Substitutions in a nanobody against a Bdellovibrionota DUF493 protein

The target was a DUF493 domain-containing protein from Bdellovibrionota.

Target sequence: MDNQQVQQFIDLLEQTYQWPDYYEFKFIIKIDDKFLVLDKLEGFLVTEIPSKQGNYIAVHARKLIKNTQEVVDVYQTMSTIKGIISL

Starting nanobody, numbered sequentially along the chain: QVQLQESGGGLVQAGGSLRLSCAASGNISSFDAMGWYRQAPGKERELVASITRAGLTNYADSVKGRFTISRDNAKNTVYLQMNSLKPEDTAVYYCAALDVSYDSDENTFDDLSYYWGQGTQVTVSS

Backbone model:
């Protein structure tokens, strides 16, 4: 994301949440690659939901977030993972 | 059921701008992501831009800096602002919505399901 996209996302988060508050991240990845996501989620409450056919896993991660930059940092970190879908 | 209707396509000179709109039937917040794909003659359909329920955006490299996706939840509408258009942008543009359907009884989800609009033609002349 460029700086203008990040700022627009920051503005949306500030309109939607009053920090600190819980935020839930949702990611989808091929099940063989699930640890690429899970290894970056220390300190989160994580729920794993496999796809019916067993090819994918949905990873829902909740954490008490202190400020908007924490949310942005998580999405930016996850964006480095090949094949990830961030929702 | 779910219906997506695109508008705003047309003929435009290179360097010009167009704004595409996609109105979704039903209530707005049911989709995990919405976006725009395009298909030029003889080519495969490709992602142009997407926006998630959380507001996270993604763009194809070929359109970065020129196209902007946005969402108006009150109007149940997603927009694609296309600036600095090039002949290579000529294609049918399709609105798409992604719904991840969870089954709480089995604690699973169905594979990814996309809904598609009918498409709107964008033609950029040199």
């Amino acid at each position: 994301m460029d700086n203008q996209q990040v700022q627009q996302f920051i503005d949306l988060l500030e309109q939607t949440y009053q920090w600190p508050d819980y935020y839930e991240f949702k990611f989808i990845i091929k099940i063989d690659d699930k640890f690429l996501v899970l290894d970056k989620l220390e300190g989160f409450l994580v729920t794993e939901i496999p796809s019916k056919q067993g090819n994918y896993i949905a990873v829902h991660a909740r954490k008490l977030i202190k400020n908007t930059q924490e949310v942005v940092d998580v999405y930016q970190t996850m964006s480095t993972i090949k094949g990830i879908i961030s929702l | 059921q779910v219906q997506l209707q695109e508008s705003g396509g047309g003929l435009v000179q290179a360097g010009g701008s167009l704004r595409l709109s996609c109105a979704a039937s039903g209530n707005i917040s049911s989709f995990d992501a919405m976006g725009w794909y395009r298909q030029a003659p003889g080519k495969e359909r490709e992602l142009v831009a997407s926006i998630t329920r959380a507001g996270l955006t993604n763009y194809a490299d070929s359109v970065k800096g020129r196209f902007t996706i946005s969402r108006d939840n009150a109007k149940n509408t997603v927009y694609l602002q296309m600036n600095s258009l090039k002949p290579e942008d000529t294609a049918v543009y399709y609105c798409a919505a992604l719904d991840v359907s969870y089954d709480s009884d089995e604690n699973t989800f169905d594979d990814l399901s996309y809904y598609w609009g009918q498409g709107t033609q964008v033609t950029v002349s040199s």

Every structure and every effect on binding described here was computed, not measured.

In the mutant combining Thr52 to Ala, Gly55 to Leu, Phe109 to Leu and Asp110 to Ser, the predicted interaction was weakened. Phe109 in CDR3 had nestled among target Ile28, Ile49 to Ser51 and Tyr56 to Ala58, whereas leucine kept only Ile49. Ser110 lost the salt bridge to target Lys52, and the pose shifted. Either loss could have contributed. The starting design remained the template, which was replaced only when a mutant improved on it.

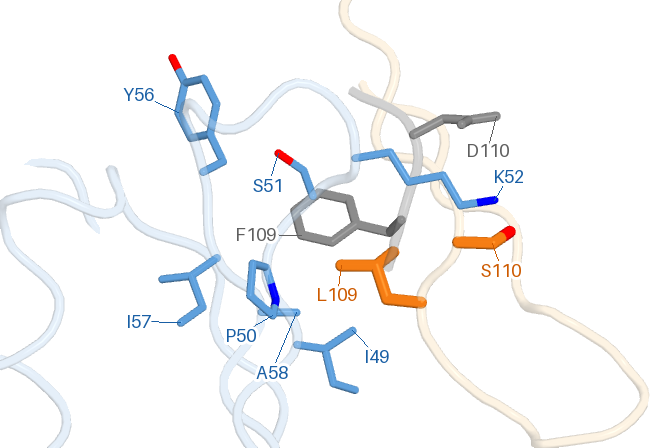
Phe109 to Leu and Asp110 to Ser near target Ile49 and Lys52, with old side chains gray, new ones orange and target residues blue. Only one of the repeated predictions is pictured each time, with dashes for its possible hydrogen bonds; the description keeps to bonds found in a majority of the models.

Asp103 to Glu with Leu112 to Val rendered the binder far less potent in the prediction. In CDR3, Asp103 had formed a salt bridge with target Lys52, while Leu112 had grazed target Ile28 and Ile85. The mutant could not be placed reliably, leaving the cause unclear.

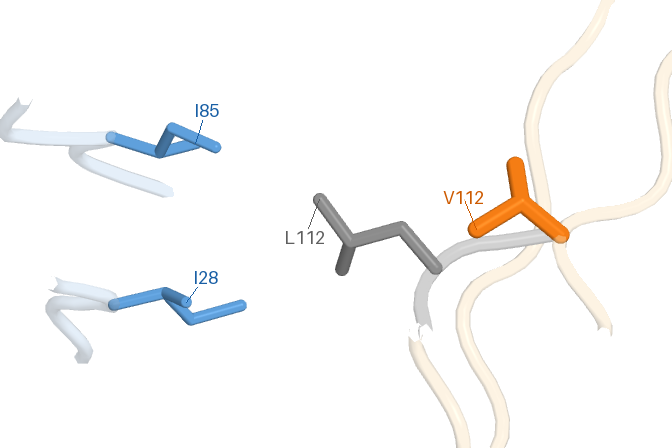
Leu112 to Val beside target Ile28 and Ile85.

Leu56 to Val with Tyr59 to Leu strengthened predicted binding, and this CDR2 mutant became the template. Val56 kept target Met1 and Tyr75 and added Phe9, suggesting that a compact branched side chain suited this hydrophobic patch. Leu59 lay against target Gln5 as tyrosine had, while Gln5 traded its hydrogen bond with binder Thr57 for one with the backbone of framework Ile69.

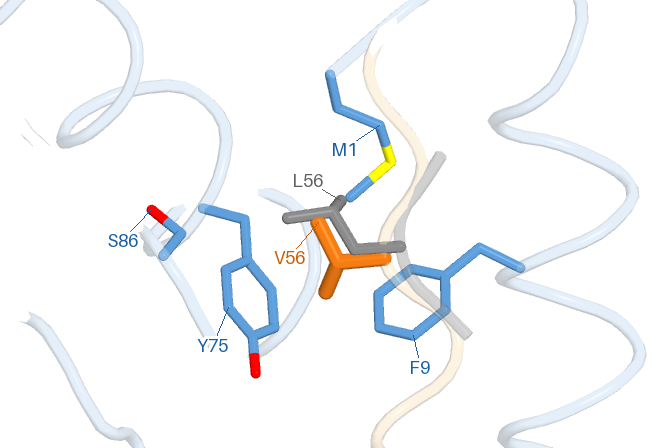
Leu56 to Val among target Met1, Phe9 and Tyr75.

With Thr52 to Asn and Ser104 to Tyr, the modelled interaction was strengthened, and both were carried forward. Thr52 had simply rested against target Leu87, but the asparagine amide hydrogen-bonded to the backbone of both Ser86 and Leu87 at the target's C-terminus. That seemed the likelier source of the gain, since binder position 104 made no lasting contact before or after.

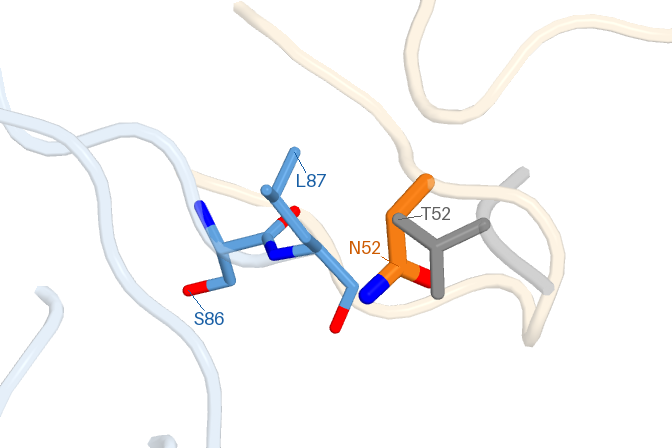
Thr52 to Asn beside target Ser86 and Leu87.

Thr57 to Tyr with Phe109 to Tyr was predicted to make the binder far less potent than the template. Tyr109 hydrogen-bonded to target His60, which lost its bond to binder Tyr102, and gave up the backbone pairing with target Pro50 and Lys52. The added hydroxyl may have fitted the phenylalanine's site poorly. Position 57 moved its hydrogen bond from the backbone of target Met1 to that of Asp2.

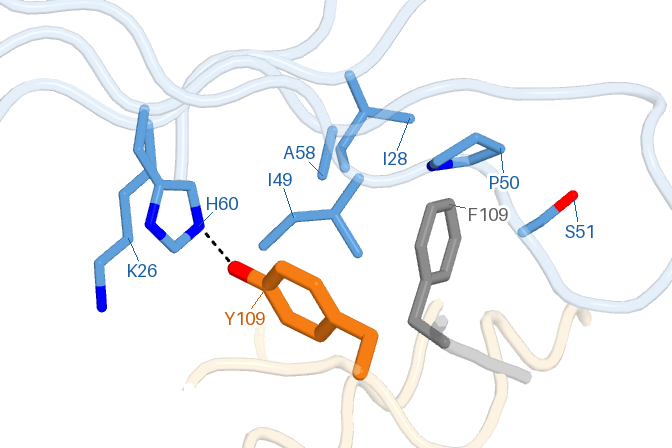
Phe109 to Tyr among target Ile49, Ala58 and His60.

Tyr102 to Trp with Asn107 to Phe weakened predicted binding. Trp102 added target Ala58 and Leu87 but lost the hydrogen bond to His60, and Phe107 settled against target Thr47 and Ile49. Binder Phe109 also lost its backbone bond to target Pro50, so the extra hydrophobic contact apparently came at a cost.

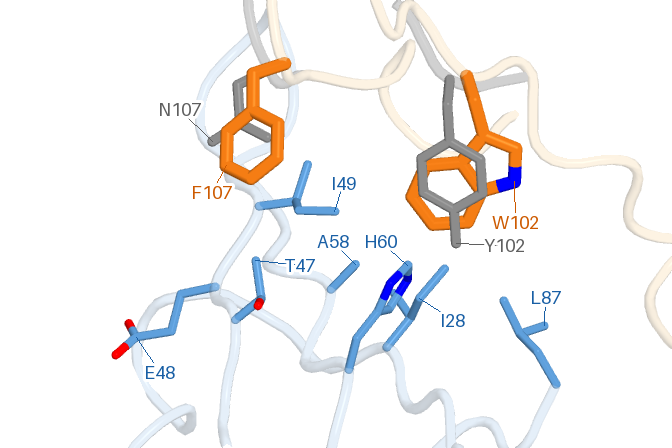
Tyr102 to Trp and Asn107 to Phe near target Thr47, Ile49 and His60.

In the Ala33 to Gly, Asp111 to Glu mutant, the computed interaction was weakened. Glu111 retained much of the aspartate's hydrogen bonding to the target loop from Ser51 to Asn55, while Gly33 in CDR1 lost a faint contact with the target's C-terminus. The longer acid or the more flexible glycine could have been responsible.

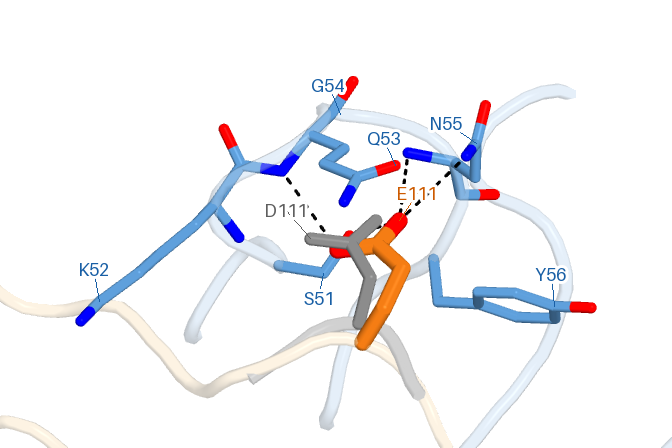
Asp111 to Glu beside target Ser51 through Tyr56.

Asn107 to Phe with Thr108 to Ser left the binder far less potent in the model. Position 107 only skimmed the target either way, and serine, lacking threonine's methyl group, no longer sat firmly against target Lys52. These small changes did not readily explain so large a drop.

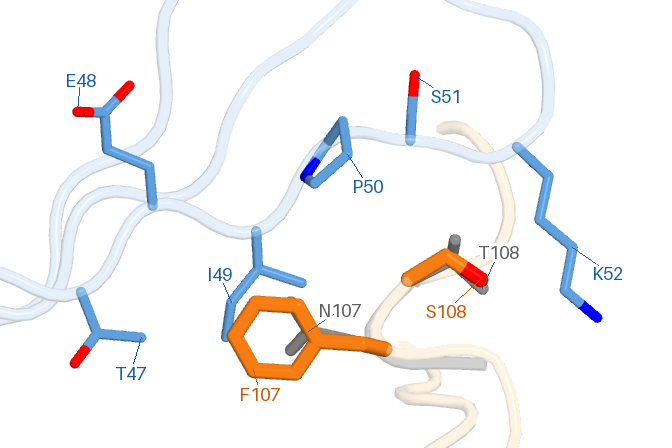
Asn107 to Phe and Thr108 to Ser near target Ile49, Pro50 and Lys52.

Val56 to Leu with Asp111 to His greatly weakened predicted binding. Asp111 had hydrogen-bonded to target Ser51 and the backbone of Lys52, Gln53 and Asn55, and histidine kept none of this. A small carboxylate probably suited that loop much better than a ring. Leu56 still reached target Phe9 and Tyr75, although neighbouring binder Thr57 lost its hold on target Met1.

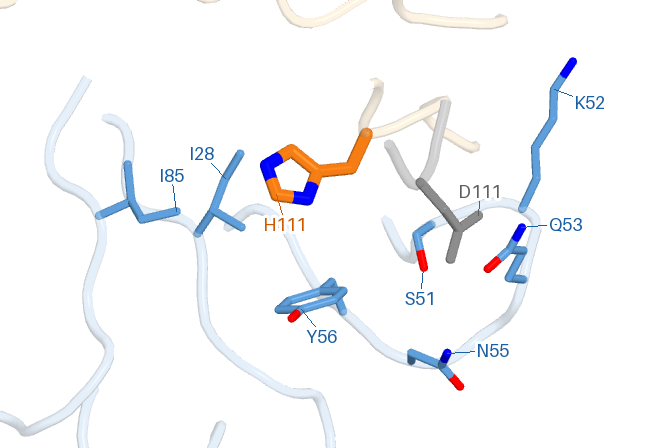
Asp111 to His near target Ser51, Gln53 and Asn55.

With Ala54 to Leu and Thr57 to Tyr, the predicted interaction was weakened. Leu54 met target Phe9 as alanine had, and Tyr57 kept target Met1 while adding Asp2 and Gln5. The contacts offered no clear reason for the decline.

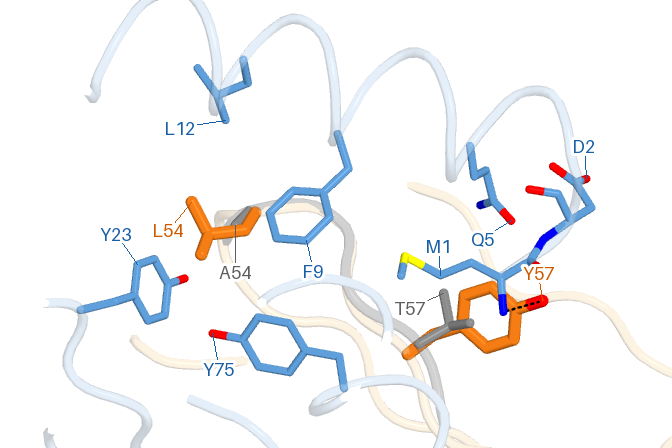
Ala54 to Leu and Thr57 to Tyr near target Met1, Asp2, Gln5 and Phe9.

Val56 to Gln, Tyr102 to Asn, Asp103 to Glu and Phe109 to Glu together gave a binder expected to be far less potent. The pose moved, Gln56 lost target Phe9, Asn102 turned to target Glu24, and Glu103 made no salt bridge. Glu109 abandoned the phenylalanine's site, plausibly because a charge was unwelcome on that largely hydrophobic surface.

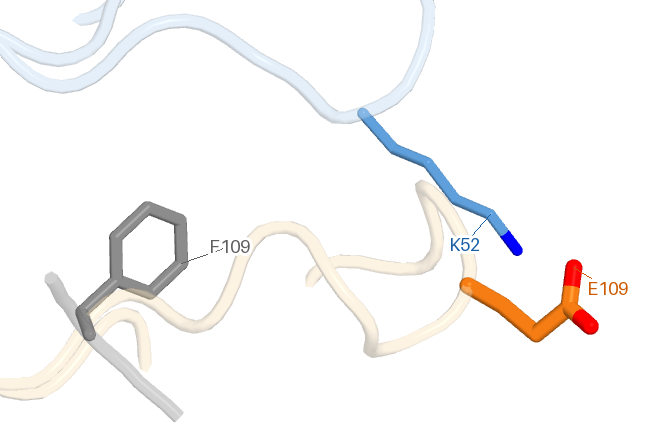
Phe109 to Glu near target Lys52, with the old binder overlaid on the new pose.

Val100 to Leu, Tyr102 to Leu, Asn107 to Ile and Phe109 to Leu sharply weakened modelled binding. Leu100 only brushed target Ile28 and Leu87, Leu102 lost steady contact, and Leu109 held just target Ile28 and Tyr56. Ile107 took over the backbone pairing with target Lys52, but aliphatic side chains seemed poor replacements for the two aromatic rings.

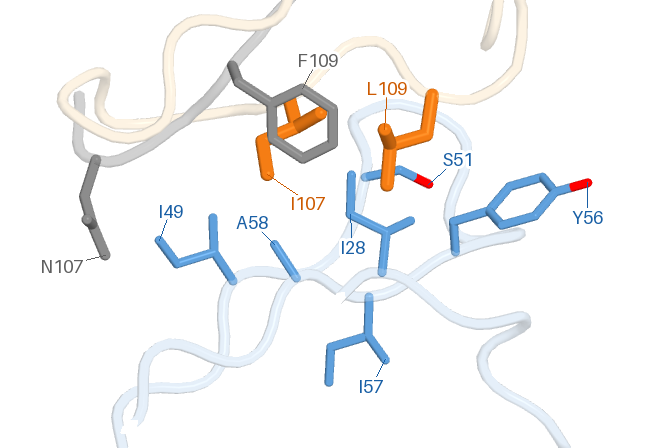
Phe109 to Leu and Asn107 to Ile near target Ile28, Tyr56 and Ala58, with the old binder overlaid on the new pose.

In the Asp32 to Ala, Thr108 to Tyr mutant, the computed interaction was weakened. Position 32 still grazed target Leu87, and position 108 still leaned on target Lys52. The cost may have been indirect, as binder Asn52 and Thr57 lost hydrogen bonds to target Leu87 and Met1, respectively.

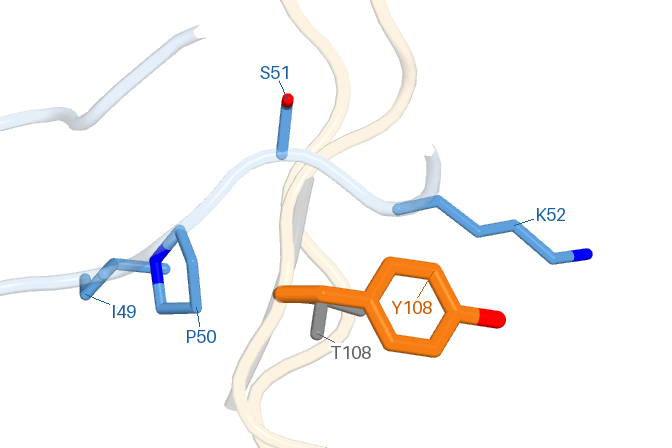
Thr108 to Tyr beside target Ile49 through Lys52.

Gly55 to Thr, Tyr102 to Thr, Asn107 to His and Asp111 to Glu rendered the binder far less potent in the prediction. Threonine at 102 was presumably too short to reach target Ile49 and His60. Glu111 still engaged the target loop, without the bond to its Lys52 backbone, and binder positions 55 and 107 stayed peripheral.

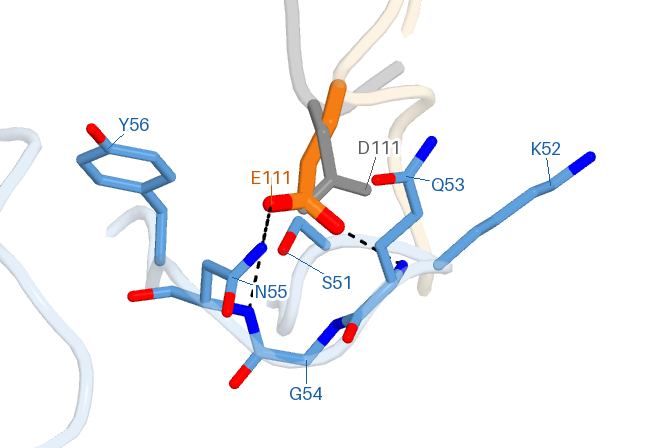
Asp111 to Glu near target Ser51, Gln53, Asn55 and Tyr56.

Asn52 to Phe with Val100 to Trp greatly weakened predicted binding. Phe52 lay against target Ile85 and Ser86, but its ring could not replace the amide's hydrogen bonds. Trp100 touched the same target residues as valine, Ile28 and Leu87, though its bulk may also have mattered.

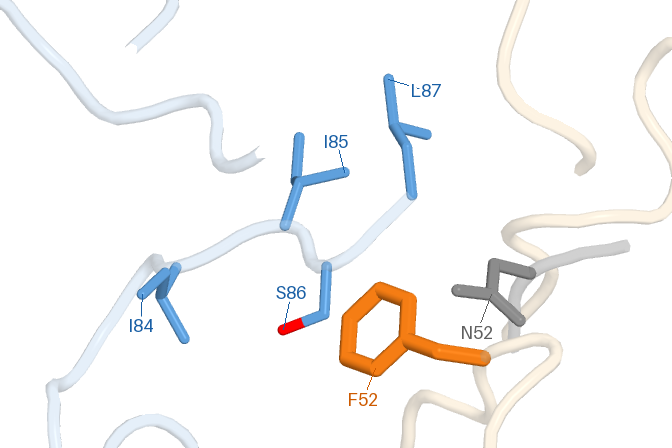
Asn52 to Phe beside target Ile84 through Leu87.

With Asn52 to Gln, Thr57 to Leu, Asp103 to Tyr and Asp111 to Thr, the modelled interaction was severely weakened. Each replaced residue had supplied a hydrogen bond or salt bridge. No trustworthy pose emerged, so the new contacts were unknown.

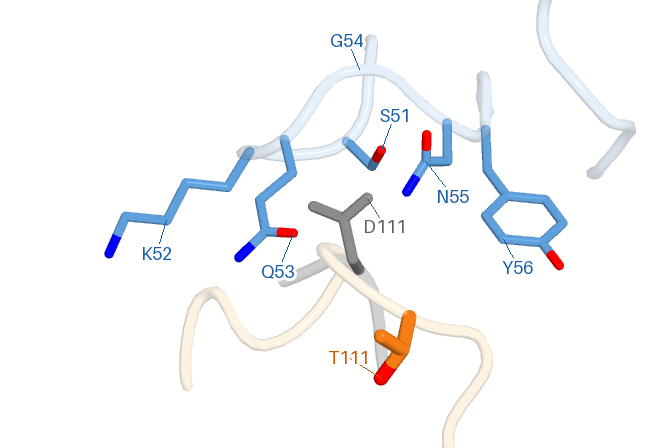
Asp111 to Thr with target Ser51 through Tyr56.

Gly55 to Ile with Val56 to Leu was predicted to leave the binder far less potent. Ile55 scarcely reached target Gln8 and Leu12, and Leu56 added target Met1. Meanwhile, binder Asn52 lost its bond to target Leu87 and binder Ala54 left target Phe9, suggesting that the extra bulk unsettled CDR2.

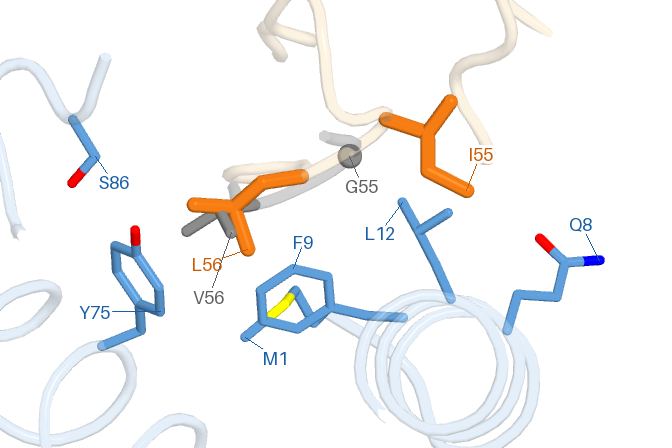
Gly55 to Ile and Val56 to Leu near target Met1, Gln8, Phe9, Leu12 and Tyr75.

Asp32 to Glu with Ala54 to Phe weakened computed binding. Glu32 remained marginal, while Phe54 met target Leu12 instead of Phe9. Binder Asn52 lost target Ser86, perhaps because the large ring displaced the loop.

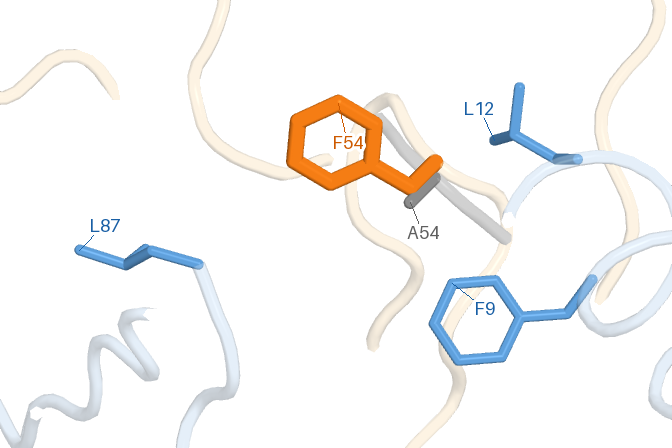
Ala54 to Phe near target Phe9 and Leu12.

In the mutant combining Met34 to Val, Ala54 to Ile, Leu59 to Tyr and Tyr102 to Trp, the predicted interaction was strengthened, and all four were kept. Val34 made no lasting contact, Ile54 stayed on target Phe9, and the restored Tyr59 brushed target Met1 and Gln5. Trp102 exchanged target Ile49 and His60 for Ala58. Binder Thr108 gained hydrogen bonds to the backbone of target Pro50 and Lys52, although binder Asn52 lost target Leu87. No single substitution could be credited, particularly as Trp102 had also appeared in a mutant predicted to be weaker.

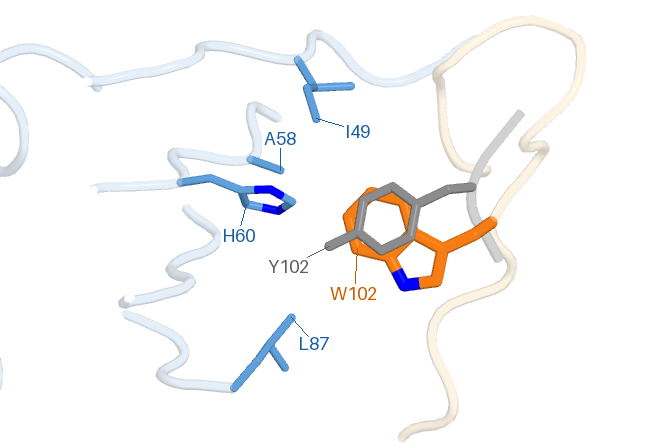
Tyr102 to Trp among target Ile49, Ala58 and His60.

That mutant was the best design overall, predicted to bind far better than the start. It carried Met34 to Val, Thr52 to Asn, Ala54 to Ile, Leu56 to Val, Tyr102 to Trp and Ser104 to Tyr.

Final sequence: QVQLQESGGGLVQAGGSLRLSCAASGNISSFDAVGWYRQAPGKERELVASINRIGVTNYADSVKGRFTISRDNAKNTVYLQMNSLKPEDTAVYYCAALDVSWDYDENTFDDLSYYWGQGTQVTVSS

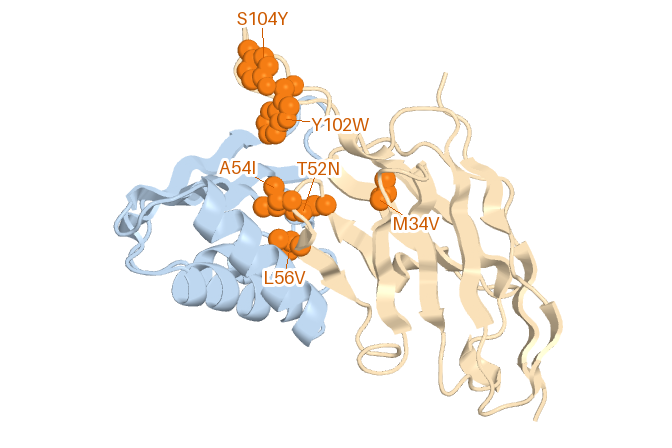
The final complex, with the target pale blue, the binder pale orange and side chains that differ from the start as orange spheres.

The predictions favored a CDR3 with phenylalanine at 109 against the target's strands, an aromatic residue at 102, and Val100 and Leu112 on target Ile28. Around these, they favored Asp103, Asp110 and Thr108 engaging target Lys52, and aspartate at 111 hydrogen-bonding to the same loop. In CDR2, they favored asparagine at 52 for the target's C-terminal backbone, Ile54 and Val56 for the hydrophobic patch around target Phe9, and Thr57 for target Met1. They disfavored mutants that replaced Phe109, Thr108 or those aspartates, removed the ring at 102, enlarged Gly55, or put aromatic rings at 52, 54 or 57. Because the substitutions always came in groups, each of these single-position preferences remained an inference.